The starting design was a 71-residue minibinder that lay against its target, a PqqD family protein from Micrococcaceae, using an N-terminal loop and two helices.

Target sequence: MDKWYRPSGIAFELCEEAVYVLDLRDLQGDLRPRALQGPAAAIWLTLGTVDSPCPELDLVKSVAEEYGMELHEIEGPALDFLRDLESAGLAERMHA

Starting binder sequence: NSLFEIIDLFKFDKPGLKILIKIIKNHFKDAKDESKSTIEREIKKVISALQKKLGINIDEEEEEEIIEEVI

In the binder's loop, F4 and I6 covered a largely hydrophobic patch around target F81, while I7 and L9 made backbone hydrogen bonds to target A35 and P33. Binder helix 1 crossed the target strands carrying E13 and Y20, and helix 2 met the target loop from L24 to P33. Every structure and every effect on binding described here was computed, not measured. Each round placed mutations in the template, the best binder up to that point, and was judged against it.

Round 1 changed L to T at position 3, H to S at 27 and K to R at 53. L3 had grazed target P39, H27 had touched target G9, A11 and L24, and K53 had hydrogen-bonded to the backbone of target Q28 and G29. The design ranked lower. T3 met target P39 and R53 kept the lysine's contacts, but S27 hardly reached the target, making the lost histidine ring a plausible cause.

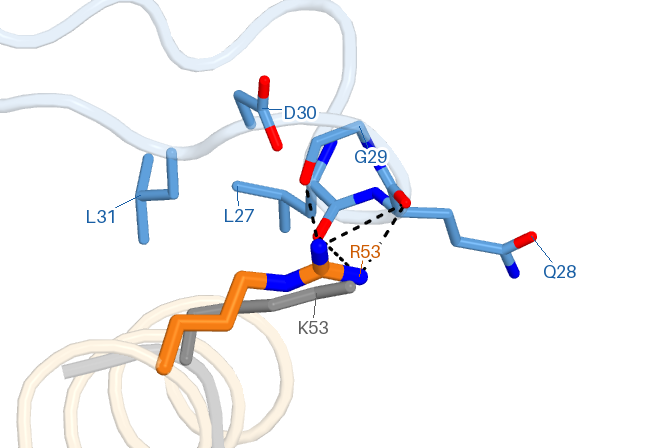
K to R at position 53 near target Q28, G29 and L31, with the old side chain gray, the new one orange and target residues blue. The close-ups each come from a single predicted structure, whose polar contacts are dashed; some don't hold up in repeat predictions, and the text doesn't count them.

Round 2 tried L to A at position 3, I to P at 6 and K to R at 22. L3 had been peripheral, I6 had rested on target R34, L36, F81, D84 and L85, and K22 had lain against target E13. Computed binding went down. A3 touched target P39 and R22 formed a salt bridge to target E13, but P6 held no lasting contact and binder L9 left target P33. Proline probably both underfilled the patch and constrained the loop.

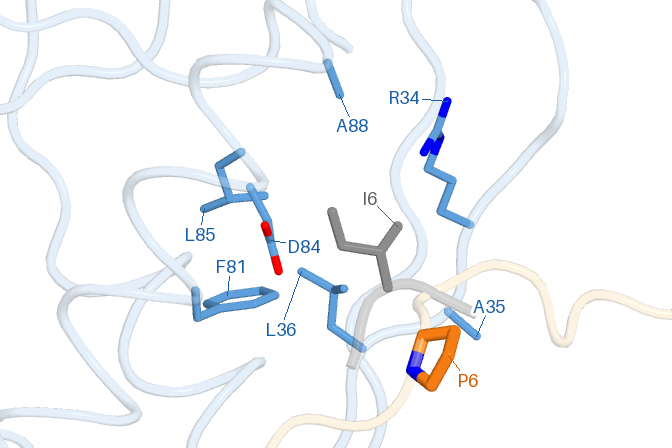
I to P at position 6, with target R34, L36, F81 and L85.

Round 3 made I to W at position 7, H to V at 27 and K to T at 53. I7 had paired with the backbone of target A35, H27 had spanned target G9, A11 and L24, and K53 had bonded to target Q28 and G29. The result was inferior by the score. W7 lost the pairing, V27 kept only target L24, and T53 bonded to the target L31 backbone instead. Any of these could have contributed.

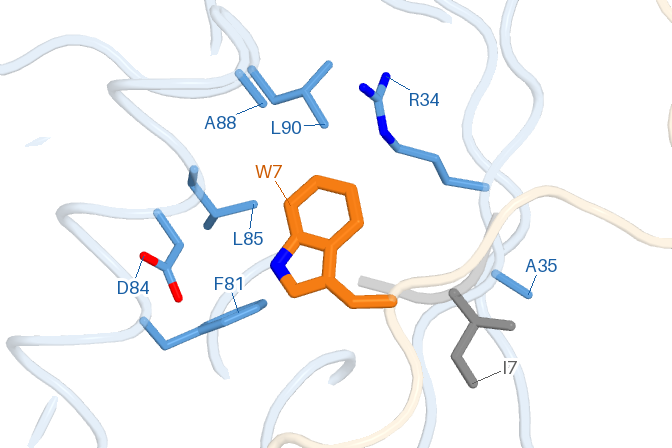
I to W at position 7, with target R34, A35 and F81.

Round 4 combined F to W at position 4, I to V at 6 and L to I at 9. F4 and I6 had flanked target F81, and L9 had touched target Y20 and P33 through A35. This binder was less likely to bind, by the model. W4 added target V63, but V6 fell short of target D84 and L85, I9 disengaged, and binder D8 lost its salt bridges to target R32 and R34. The loop seemed to fit less closely.

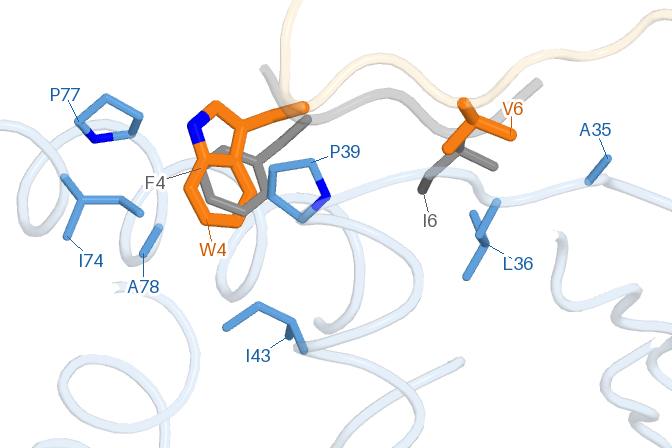
F to W at position 4 and I to V at 6, with target L36, P39, I43 and P77.

Round 5 tested F to W at position 4 alone, where the phenylalanine had sat among target P39, A40, I43, I74, P77, A78 and F81. Computed binding was essentially unchanged. W4 touched the same residues, suggesting that this helical pocket accepted either aromatic and that the previous loss involved position 6 or 9.

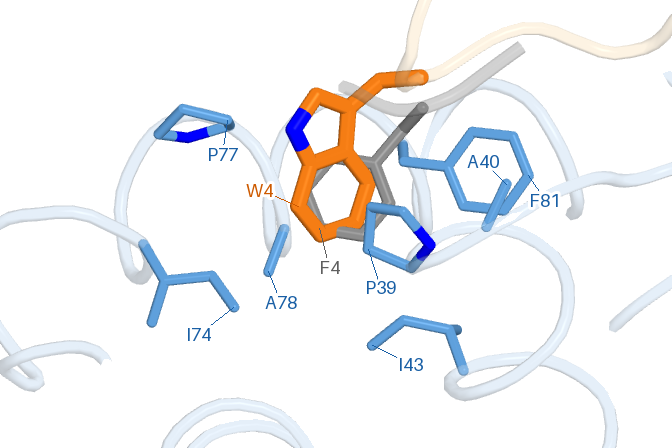
F to W at position 4, with target P39, I43, P77 and F81.

Round 6 changed L to S at position 3, which had brushed target P39, A40 and M69. The design ranked level with the template. S3 was similarly marginal. Binder F10 took over target Y20 and P33 as L9 loosened, so that stretch apparently had more than one workable arrangement.

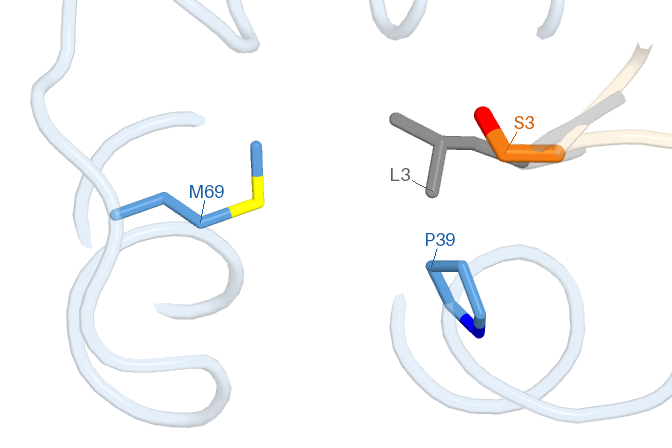
L to S at position 3, with target P39 and M69.

Round 7 brought F to W at position 4, F to Y at 12 and I to A at 23. F4 had filled the helical pocket, binder F12 had touched target P33, and I23 had covered target A11, F12, E13 and Y20. The design was superior by the score and became the template, carrying all three mutations forward. W4 stayed in the pocket, Y12 kept target P33, and A23 gave up target Y20. Binder I19 now reached target E13 and binder I24 met target L22, so the small alanine may have let helix 1 settle closer. W4 alone had been neutral, but the separate roles of Y12 and A23 remained unknown.

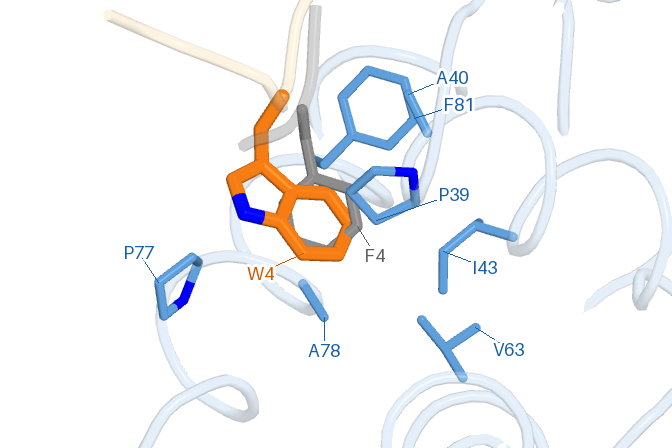
F to W at position 4, with target P39, A40, I43 and F81.

Round 8 introduced E to I at position 5, L to E at 9 and A to S at 49. E5 had skimmed the target near F81, L9 had lain on target Y20 and P33, and A49 had touched target L27. Computed binding fell. I5 gained target Q37, but E9 came away, S49 made only glancing contact, and binder I6 lost part of its patch. Placing a charge beside nonpolar rings may have unsettled the loop.

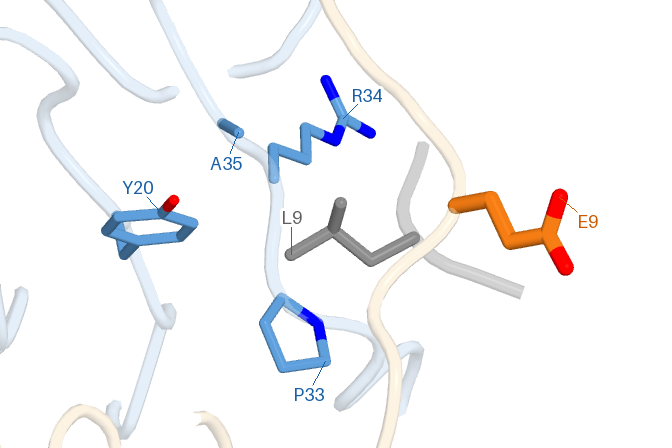
L to E at position 9, with target Y20, P33, R34 and A35.

Round 9 swapped L to F at position 3, which in this template rested on target P39. The ranking held steady. F3 also touched only that proline, so the ring appeared to find nothing extra to bury.

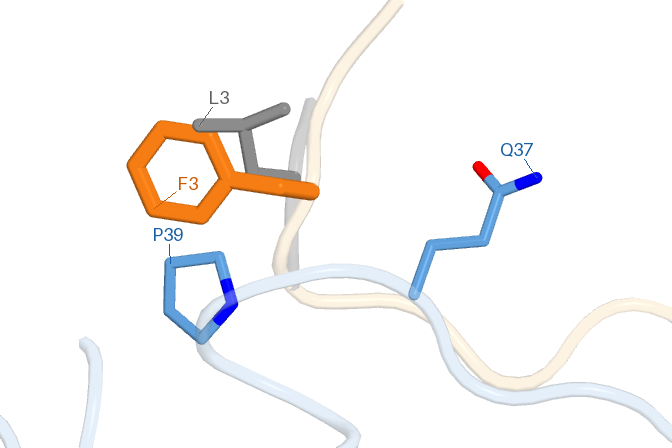
L to F at position 3, with target Q37 and P39.

Round 10 changed I to T at position 6, I to N at 24 and K to Y at 53. I6 had covered target L36, F81, L85 and L90, I24 had touched target L22, and K53 had bonded to the target Q28 backbone. Computed binding dropped sharply. The binder could not be placed reliably, so no new contacts could be read. Making two hydrophobic contacts polar was a possible cause, though the lysine had also gone.

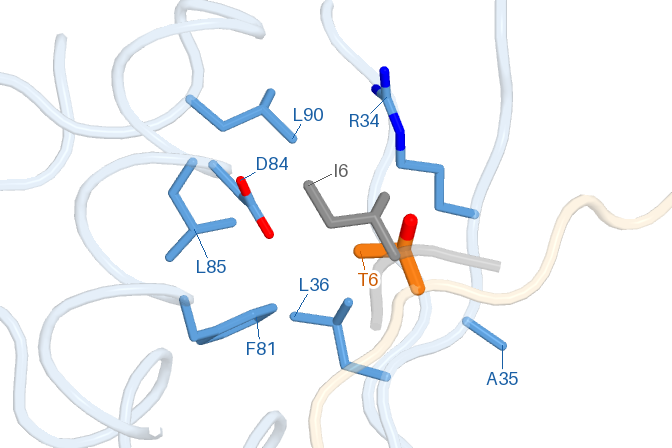
I to T at position 6, with target L36, F81, L85 and L90.

Round 11 made I to L at position 7, D to K at 8 and I to F at 19. I7 had paired with target A35, D8 had formed salt bridges to target R32 and R34, and I19 had touched target E13, C15 and Y20. The design was far less likely to bind, by the model. The binder moved on the target: L7 detached, K8 made only faint contact, F19 lost target E13, and I6 left target F81. Repulsion between the lysine and the arginines may have contributed.

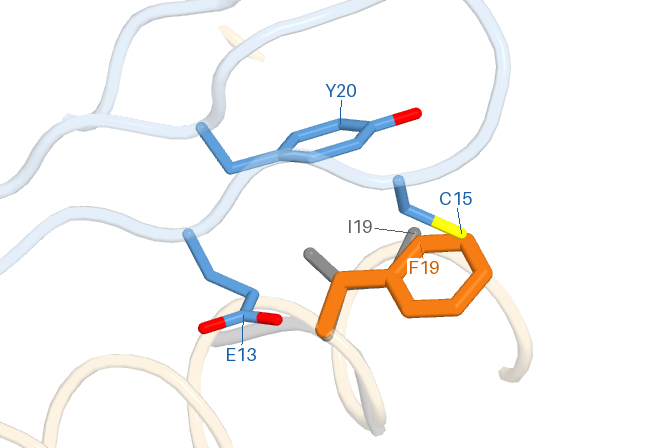
I to F at position 19, with target E13, C15 and Y20.

Round 12 changed only I to A at position 19, the contact for target E13, C15 and Y20. The mutation was expected to hurt. A19 retained target C15 and Y20 but lost E13, and helix 2 shed contacts with target L27 and Q28. The isoleucine's bulk probably helped seat helix 1 on the strands.

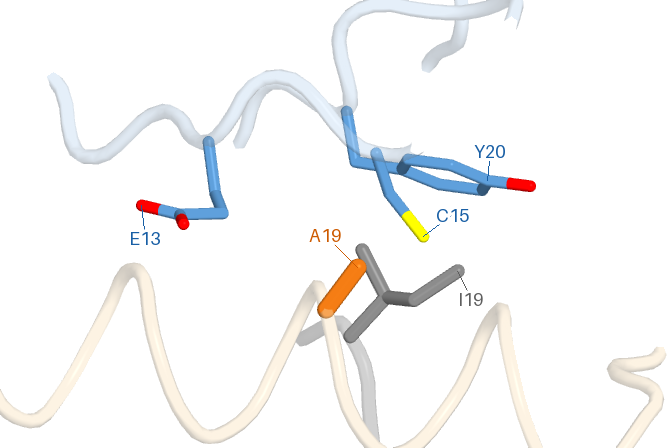
I to A at position 19, with target E13, C15 and Y20.

Round 13 tried E to K at position 5, which had only skirted target A35, L36, A40 and F81. The predicted effect was negligible. K5 stayed equally distant, presumably too exposed for its charge to matter.

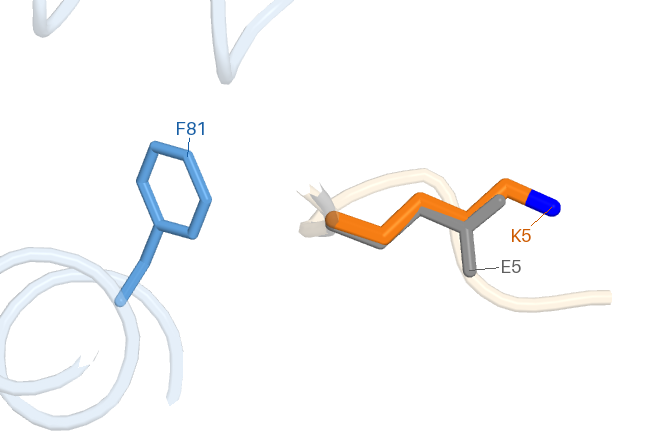
E to K at position 5, with target F81.

Round 14 combined I to P at position 7, K to E at 45 and A to M at 49. I7 had touched target A35 and Q37, K45 had grazed target L27, and A49 had rested on it. The design ranked much lower. P7 kept a backbone bond to target A35 but lost Q37, E45 lost touch, and M49 stayed on target L27. Binder V46 and K53 let go of target L24 and Q28, so methionine may have crowded helix 2, though the contacts did not fully explain so large a drop.

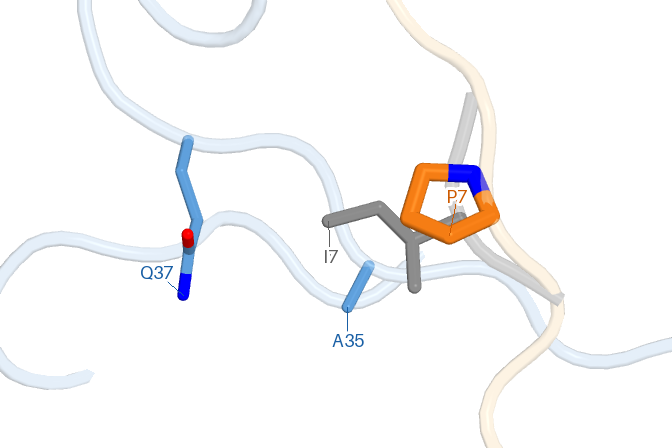
I to P at position 7, with target A35 and Q37.

Round 15 changed L to V at position 3, beside target P39. Computed binding hardly moved. V3 kept that contact, consistent with a tolerant edge position, and binder D8 lost its salt bridge to target R34 without evident cost.

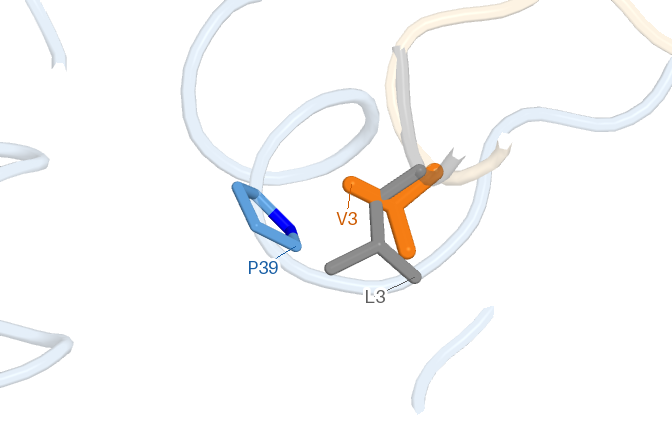
L to V at position 3, with target P39.

Round 16 made I to A at position 6, I to N at 7 and I to A at 19. These isoleucines had covered target F81 and L85, target A35 and Q37, and target E13, C15 and Y20, respectively. The result was markedly inferior by the score. A6 scarcely reached its patch, N7 kept only the backbone bond, and A19 again lost target E13. Stripping hydrophobic bulk from the loop likely compounded the cost of A19.

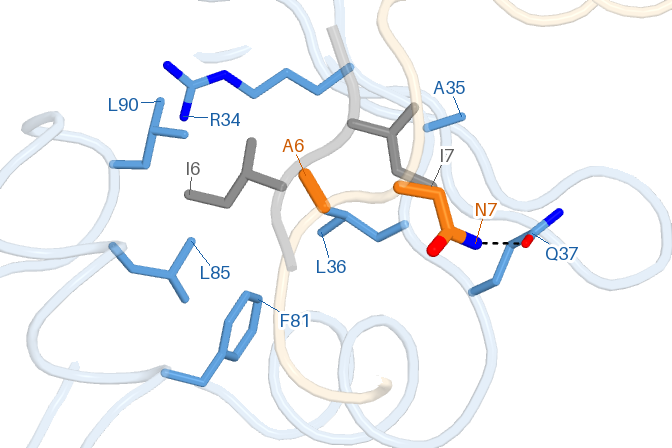
I to A at position 6 and I to N at 7, with target A35, L36, F81 and L85.

Round 17 tried L to S at position 3, I to V at 7 and K to S at 22. L3 had touched target P39, I7 target A35 and Q37, and K22 had formed a salt bridge to target E13. The design ranked alongside the template, which was retained. S3 stayed on target P39, V7 preserved the pairing with target A35, and S22 hydrogen-bonded to target E13. Neither the target Q37 contact nor that salt bridge seemed essential.

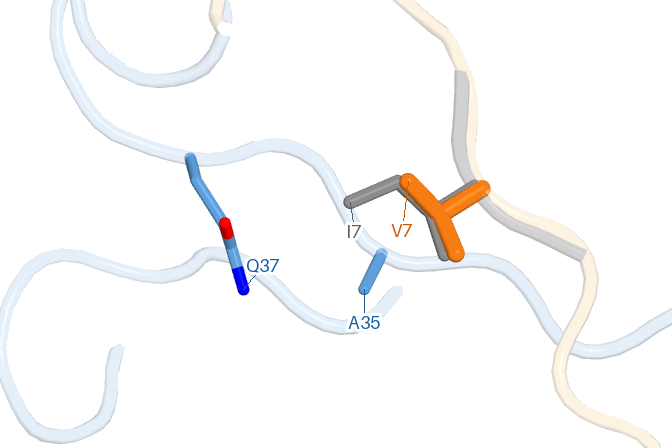
I to V at position 7, with target A35 and Q37.

Round 18 changed L to R at position 54, where the leucine had lain against target L31 and P33. Computed binding went up, and this design became the template. R54 formed a salt bridge to target D30 and hydrogen bonds to the backbone of target D30 and L31, while binder L50 covered the leucine's former partners. These polar contacts apparently outweighed the nearby positive charge of target R32.

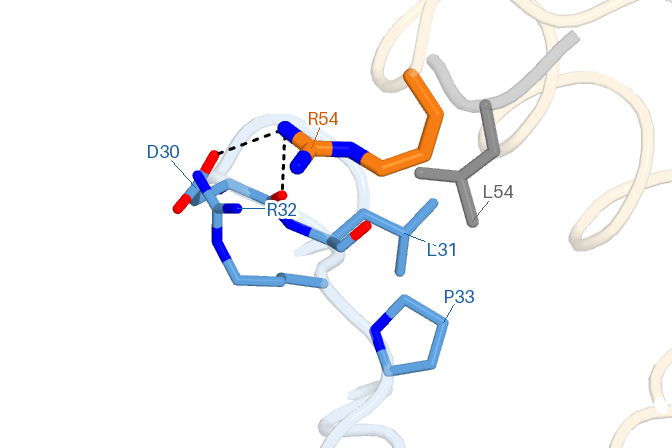
L to R at position 54, with target D30, L31, R32 and P33.

The round 18 design was the best overall, with a confidently predicted interface. It differed from the start by W4, Y12, A23 and R54.

Final binder sequence: NSLWEIIDLFKYDKPGLKILIKAIKNHFKDAKDESKSTIEREIKKVISALQKKRGINIDEEEEEEIIEEVI

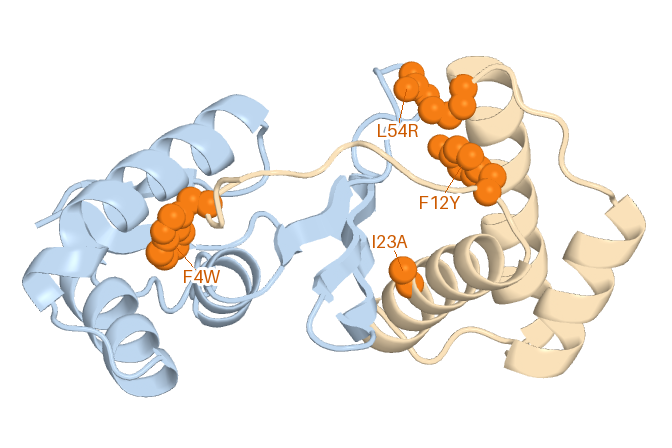
The whole final complex, with the target pale blue, the binder pale orange and the side chains that differ from the start as orange spheres.

For the binder's loop, the predictions favored an aromatic at position 4 and isoleucine at 6, on either side of target F81, plus isoleucine or valine at 7, paired with the backbone of target A35. Target Y20 and P33 stayed under a hydrophobic side chain, L9 at first and F10 in the end. On the helices, they favored isoleucine at 19 against the target's strands and arginine at 54 reaching target D30, the two preferences established by single mutations. Alanine at 23 with tyrosine at 12 was favored only as part of a set, and H27 and K53 were worth keeping on similarly indirect evidence. Positions 3 and 5 tolerated the single changes tried.

The predictions argued against shrinking position 19. With less certainty, because the mutations came in groups, they also disfavored smaller or polar residues at 6, proline at 6 or 7, tryptophan at 7, an acid at 9, and a positive charge at 8 facing target R32 and R34.